Q: What is the target, and where does the binder sit on it?

A: It is a YkgJ family cysteine cluster protein from a Candidatus Bathyarchaeota archaeon. A 79-residue minibinder is modelled against a largely helical patch and its neighbouring loops. Every structure and outcome here is computed, with effects judged from the predicted interface and nothing measured in a lab.

Q: The target sequence is: MGSFTLTGFKFFYPENIKWTCKRCSNCCRDMEVRSRHILLLPGEASRIAKISNMPKNKFSRKSEEGLYRYEILKVEGNCLFLMGHRCSIYDHRPLVCQFYPFTLESNGEALIISLGDPDCPGIGSGPKLMGGYFKVLASAALRFLRD

The starting binder, our first baseline, is: MKKVTLEDVKNMDAKEIIEFMREVLIEMGYADAVAAFLPGYKGYSLEEAKERFKEFIELFKDDPDVQKAMKKVLKKYKR

A model of the two together, with the target as the first chain:
Amino acid sequence: MGSFTLTGFKFFYPENIKWTCKRCSNCCRDMEVRSRHILLLPGEASRIAKISNMPKNKFSRKSEEGLYRYEILKVEGNCLFLMGHRCSIYDHRPLVCQFYPFTLESNGEALIISLGDPDCPGIGSGPKLMGGYFKVLASAALRFLRD
Amino acid sequence: MKKVTLEDVKNMDAKEIIEFMREVLIEMGYADAVAAFLPGYKGYSLEEAKERFKEFIELFKDDPDVQKAMKKVLKKYKR
Repeated sequence: MGSFTLTGFKFFYPENIKWTCKRCSNCCRDMEVRSRHILLLPGEASRIAKISNMPKNKFSRKSEEGLYRYEILKVEGNCLFLMGHRCSIYDHRPLVCQFYPFTLESNGEALIISLGDPDCPGIGSGPKLMGGYFKVLASAALRFLRD
Repeated sequence: MKKVTLEDVKNMDAKEIIEFMREVLIEMGYADAVAAFLPGYKGYSLEEAKERFKEFIELFKDDPDVQKAMKKVLKKYKR
């Protein structure tokens, strides 16, 4: 695994992974082999409420997992914001969607970026993701955690 | 080697500064991370764009490949 330090936090990330988004919408849907849970930090829920012009309870339910406080609602296994094959809030996607197919978890000492969905069709395609790619994701995560 | 700084974008408007960073990320093969760094990119004020640019150059200050990509993309914006 590779590593870097950003604003005093140690991050680990997977090396030698090629990935690009194939626009398959799997990150927005329950699949036969797993359910998708799109968790929101408090600041994320507030931001989505503003951009969608919807109160939080119209698009999410309370869900307490670590630092997350909400989960986006689904319609027939699909994220509420999936419209056809496109996310209607793509430019404002939650962190868990920005990280997809990767996940971010804490072990108490460091933050671990791991491949959470190895069956994502984009794995093996596109550019090799270098440490700079994961630094961008880590920077976004820290911004939300500080706010 | 001379690193890219805020001075290099002093004559750009907000759209140009945001597009510069987007193009650098694309040049690096990081197109799929653009929304993470630049959410809602059409809504940035000049001050917000400059602040995001400061974060960008700090994030990659010790990354020679990104520095090289920044210089390459910057040539498109110089007059």

Does the binder mutation p.Tyr30Glu reduce binding to the target?

A: Yes, it greatly reduces predicted binding. Tyr30, in binder helix 2, rests against target Gly132 and Tyr133, and with glutamate there the binder cannot be placed reliably. A charged carboxylate is probably a poor substitute for a ring covering that surface.

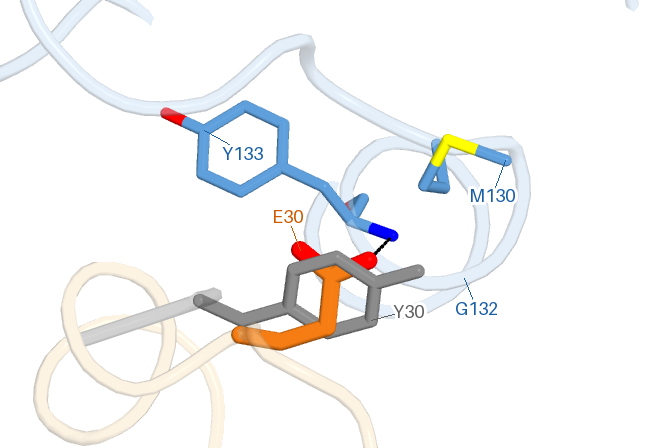
Binder p.Tyr30Glu, with the old side chain gray, the new one orange, and target Met130, Gly132 and Tyr133 blue. In every panel, a dashed line is a polar contact in that particular model; the text goes by what most predictions agree on, which may be fewer bonds.

Q: What would you expect p.Gly29Pro + p.Ala36Pro + p.Asp63Leu to do to binding?

A: Probably weaken it severely. In the baseline, binder Gly29 grazes target Pro127, binder Ala36 lies against target Gln98, and the binder's loop residue Asp63 has no lasting contact. The variant has no dependable pose. Proline lacks a backbone NH and may disrupt helix 2 at position 36, but this trial cannot separate the mutations.

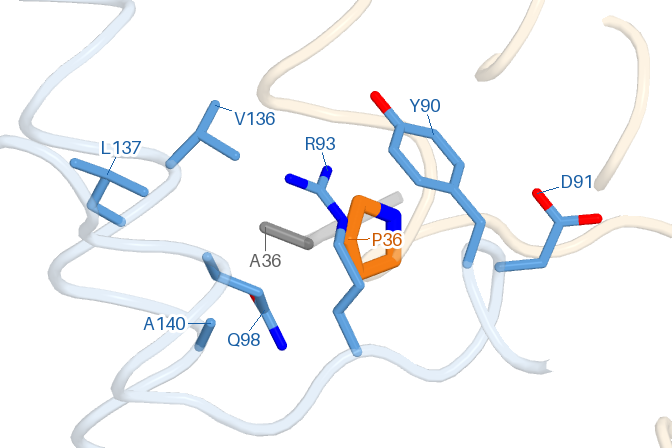
Binder p.Ala36Pro near target Arg93, Gln98, Val136 and Leu137.

Q: Is p.Arg52Glu + p.Glu55Asp + p.Leu59Tyr an improvement or a regression over the baseline?

A: Neither; it is predicted to perform on par, so the baseline stays. In binder helix 3, Glu52 replaces a like-charge encounter with target Arg143 by a salt bridge, while Asp55 loses the bridge Glu55 made. Binder Tyr59 keeps leucine's target partners, Leu6, Lys135, Val136 and Ser139.

The pose also shifts. Binder Tyr30 trades target Gly132 for Pro127 and Leu129, binder Tyr41 reaches target Phe144, and binder Asp32 loses its hydrogen bonds. Gains and losses may cancel.

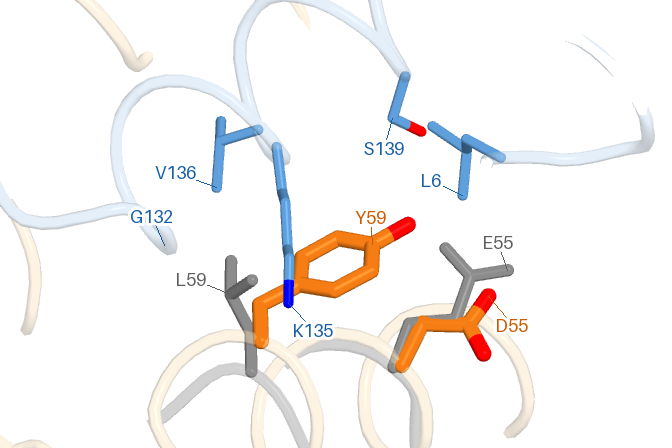
Binder p.Leu59Tyr + p.Glu55Asp near target Leu6, Lys135, Val136 and Ser139, with the old binder laid onto the new pose.

Q: Does p.Tyr30Phe + p.Ala33Val + p.Glu55Met reduce binding?

A: Yes, sharply, in the prediction. Binder Phe30 and Val33 keep the old contacts and add target Met130 and Leu137, respectively. Binder Met55 touches target Arg143 but cannot form a salt bridge. The lost charge, the lost hydroxyl or valine's bulk could each outweigh the extra packing.

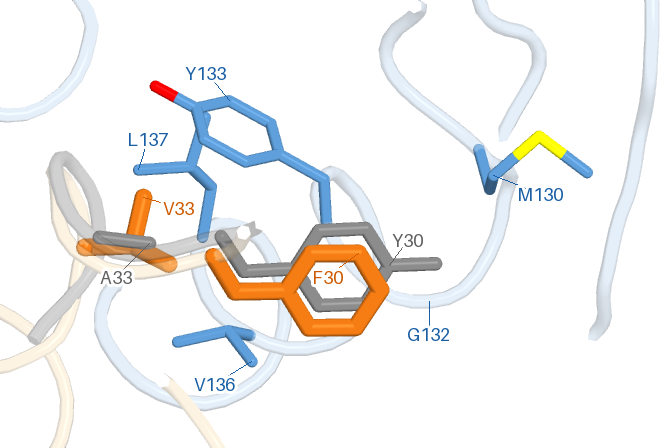
Binder p.Tyr30Phe + p.Ala33Val near target Met130, Tyr133, Val136 and Leu137.

Q: What should p.Lys76Arg do to binding, if anything?

A: Probably nothing: the prediction is about level, and the mutation is not kept. Neither positive side chain steadily reaches the target from this spot in helix 4.

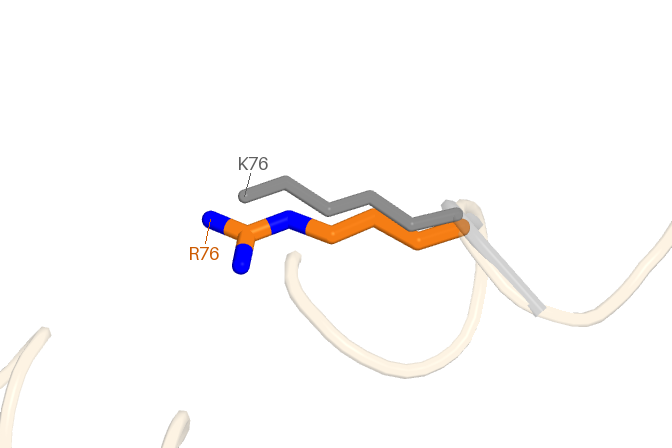
Binder p.Lys76Arg, with no target residue close enough to draw.

Q: Is p.Asp32Phe an improvement or a regression?

A: A predicted regression. From binder helix 2, Asp32 leans on target Trp19 and hydrogen-bonds to target Thr20 and the Cys21 backbone. Phenylalanine contacts target Trp19, Cys21 and Arg93, and backbone hydrogen bonds appear from binder positions 32 and 36 to target Arg93 and Arg143, respectively. These apparently do not repay the loss of aspartate's bonds.

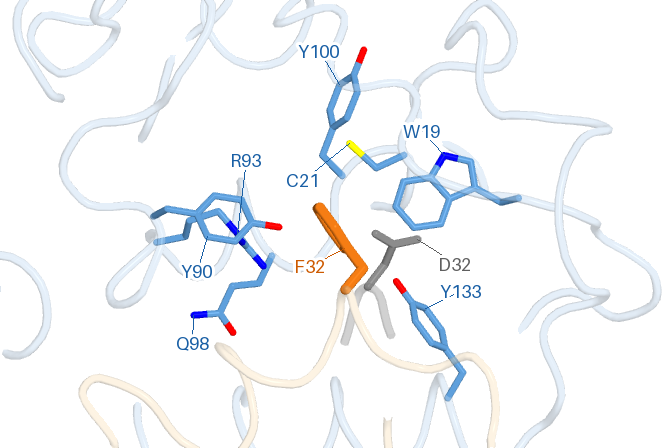
Binder p.Asp32Phe near target Trp19, Cys21 and Arg93.

Q: Does p.Asp32Ser reduce binding?

A: Yes, it reduces modelled binding. Serine still meets target Trp19 and gains a backbone hydrogen bond with target Arg93, but the bonds to target Thr20 and Cys21 disappear. Since both a large ring and a small polar group fall short, this loop seems to prefer aspartate's carboxylate.

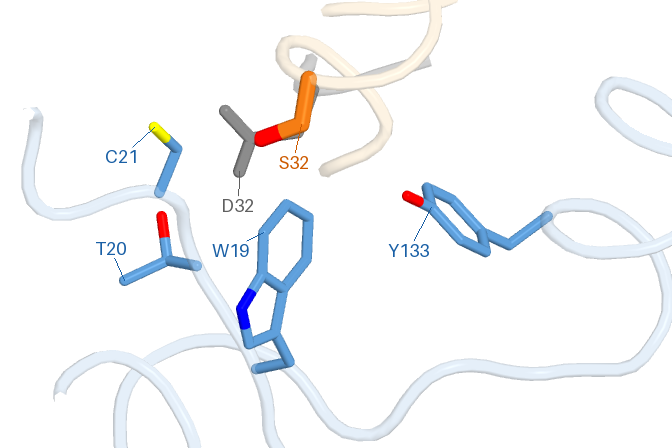
Binder p.Asp32Ser near target Trp19, Thr20 and Cys21.

Q: What would you expect from p.Phe37Met?

A: Stronger predicted binding, and it becomes the baseline. Both side chains reach from helix 2 to target Val136, but neighbouring binder Ala36 now gains a backbone hydrogen bond to target Arg143. Flexible methionine may preserve the hydrophobic contact while letting the helix settle better.

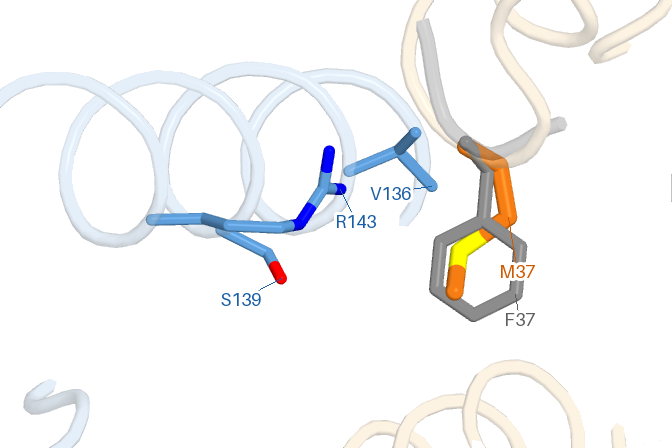
Binder p.Phe37Met near target Val136, Ser139 and Arg143.

Q: Is p.Ala35Gly an improvement or a regression over that baseline?

A: A predicted improvement, and it is carried forward. Binder Ala35 only brushes target Tyr90, Arg93 and Gln98, whereas glycine makes a backbone hydrogen bond to that Gln98. Glycine usually costs helix stability, but removing the methyl group may let helix 2 approach more closely.

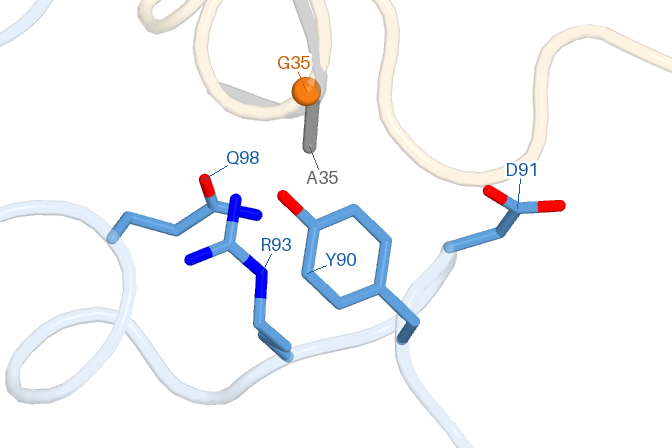
Binder p.Ala35Gly near target Tyr90, Arg93 and Gln98.

Q: Does p.Glu16Gln + p.Ala69Val + p.Lys78Gly reduce binding?

A: No, it increases predicted binding, and all three join the baseline. They sit in helix 1, helix 4 and a loop, without lasting target contacts before or after. Binder Glu55 gains a hydrogen bond to target Ser139, but the contacts do not reveal why, or which mutation matters.

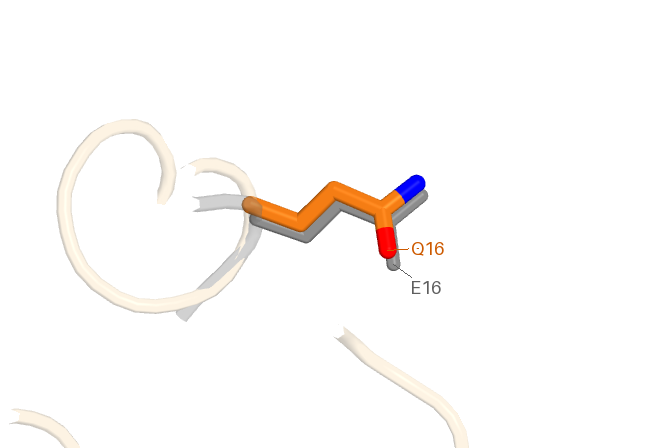
Binder p.Glu16Gln, with no target residue close enough to draw.

Q: What is p.Met37Gln likely to do to binding?

A: Weaken it greatly, according to the prediction. Methionine's packing against target Val136 gives way to glancing contacts with Val136, Ser139 and Arg143, and binder Glu55 loses its bond to target Ser139. Glutamine is similar in size but polar, which suggests this position needs hydrophobic character.

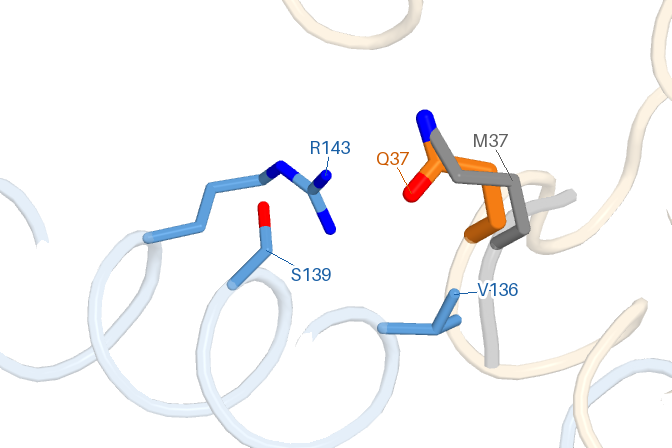
Binder p.Met37Gln near target Val136, Ser139 and Arg143.

Q: Is p.Glu55Phe an improvement or a regression?

A: A large predicted regression. The ring rests on target Ser139, giving up both the hydrogen bond to it and the salt bridge with target Arg143. Binder Pro39 gains contact with that arginine, but binder Gly35 and Ala36 lose their hold on target Gln98. This single mutation supports the value of an acid facing the arginine.

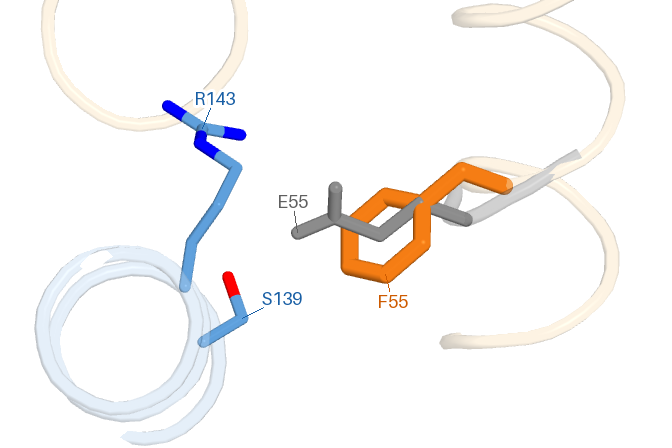
Binder p.Glu55Phe near target Ser139 and Arg143.

Q: Does p.Leu25Glu + p.Ala36Tyr + p.Glu55Gly reduce binding?

A: Yes, predicted binding falls steeply, and no reliable pose emerges. Leu25, in binder helix 1, only skims target Val136, though a charge there might disturb the binder's fold. Tyrosine may crowd the spot where binder Ala36 meets target Gln98, and glycine cannot bridge to target Arg143. Any of these could contribute.

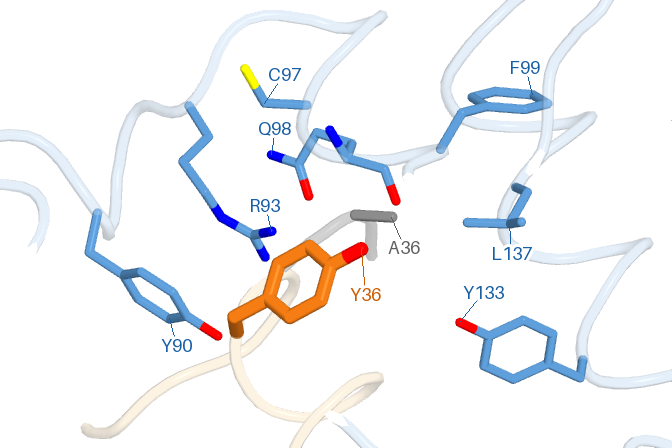
Binder p.Ala36Tyr near target Arg93, Gln98 and Leu137, with the variant laid onto the earlier pose.

Q: How would you expect p.Ala36Val + p.Arg52Leu + p.Leu59Phe to affect binding?

A: It is expected to weaken it greatly. The binder's placement becomes uncertain, so new contacts cannot be read. Replacing binder Arg52 removes a like charge near target Arg143, but branched valine may fit poorly against target Gln98, or phenylalanine against leucine's patch around target Val136.

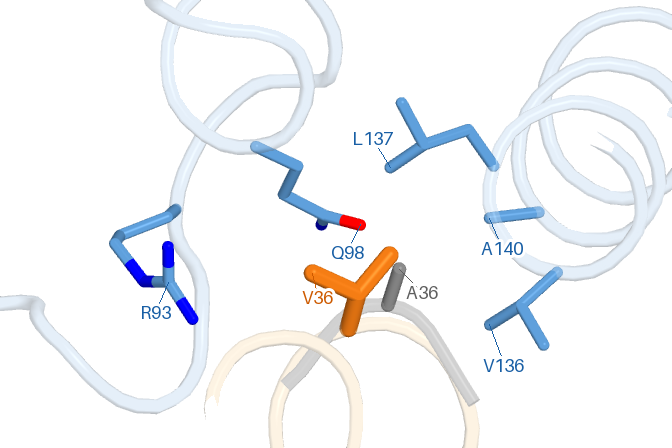
Binder p.Ala36Val near target Gln98, Val136, Leu137 and Ala140.

Q: Is p.Leu59Asn an improvement or a regression?

A: A large regression in computed binding. Asparagine keeps target Leu6 and makes a backbone hydrogen bond with target Lys135, but loses leucine's packing against target Lys135, Val136 and Ser139. Binder Gly35, Ala36 and Gly40 lose backbone bonds to target Gln98, Arg143 and Asp91, respectively, although binder Tyr41 picks up target Arg47 and His92. A small amide probably cannot cover this patch as leucine or tyrosine does.

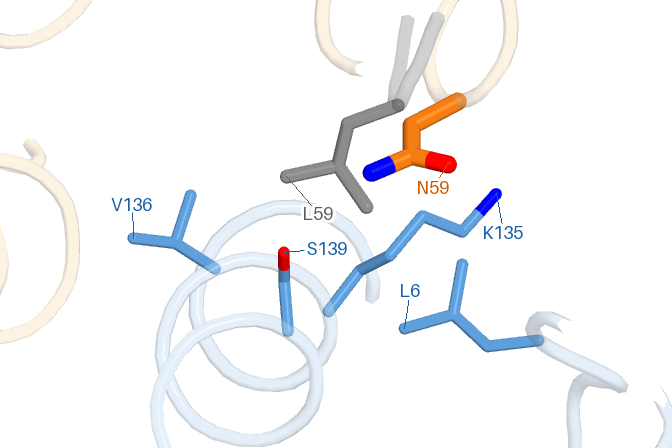
Binder p.Leu59Asn near target Leu6, Lys135, Val136 and Ser139.

Q: Does p.Tyr30Trp + p.Tyr41Asp + p.Glu55Tyr reduce binding?

A: Yes, the predicted loss is large. Binder Trp30 keeps tyrosine's contacts with target Met130, Gly132 and Tyr133. Binder loop position 41, previously without a steady partner, just grazes target His92. Binder Tyr55 lies against target Ser139 without glutamate's hydrogen bond or salt bridge, and helix 2 loses target Gln98. The resemblance to p.Glu55Phe implicates position 55 without isolating it.

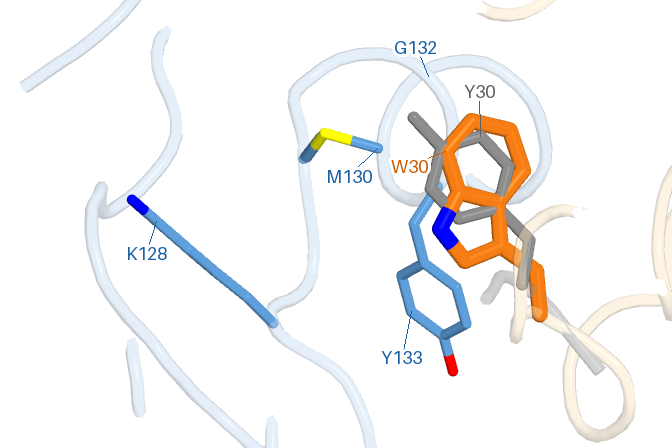
Binder p.Tyr30Trp near target Met130, Gly132 and Tyr133.

Q: Which design comes out best overall?

A: The one carrying p.Glu16Gln + p.Ala35Gly + p.Phe37Met + p.Ala69Val + p.Lys78Gly. It has a confidently modelled interface and is predicted to bind far better than the start.

Its sequence is: MKKVTLEDVKNMDAKQIIEFMREVLIEMGYADAVGAMLPGYKGYSLEEAKERFKEFIELFKDDPDVQKVMKKVLKKYGR

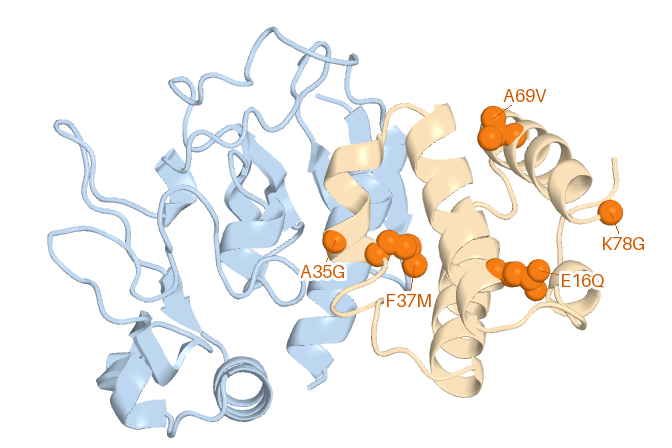
The final complex, with the target pale blue, the binder pale orange and side chains that differ from the start as orange spheres.

Q: What does this target want from a binder?

A: The predictions favor an interface carried by binder helices 2 and 3. On helix 2, they favor tyrosine at 30 against target Gly132 and Tyr133, aspartate at 32 for target Thr20 and Cys21, and flexible, hydrophobic methionine at 37 on target Val136. Small residues at 35 and 36 appear to let the backbone bond to target Gln98, though larger replacements at 36 appear only in combinations.

On helix 3, they favor glutamate at 55 for target Ser139 and Arg143, and leucine at 59 across target Leu6, Lys135 and Val136. Binder Ala33 and Phe60 also cover target Val136, while binder Pro39 and Gly40 meet target Phe144 and Asp91, but none of these four is tested alone.

The predictions argue against placing a charge or amide on the packing positions 30, 37 and 59, and against trading the acidic contacts at 32 and 55 for hydrophobic bulk.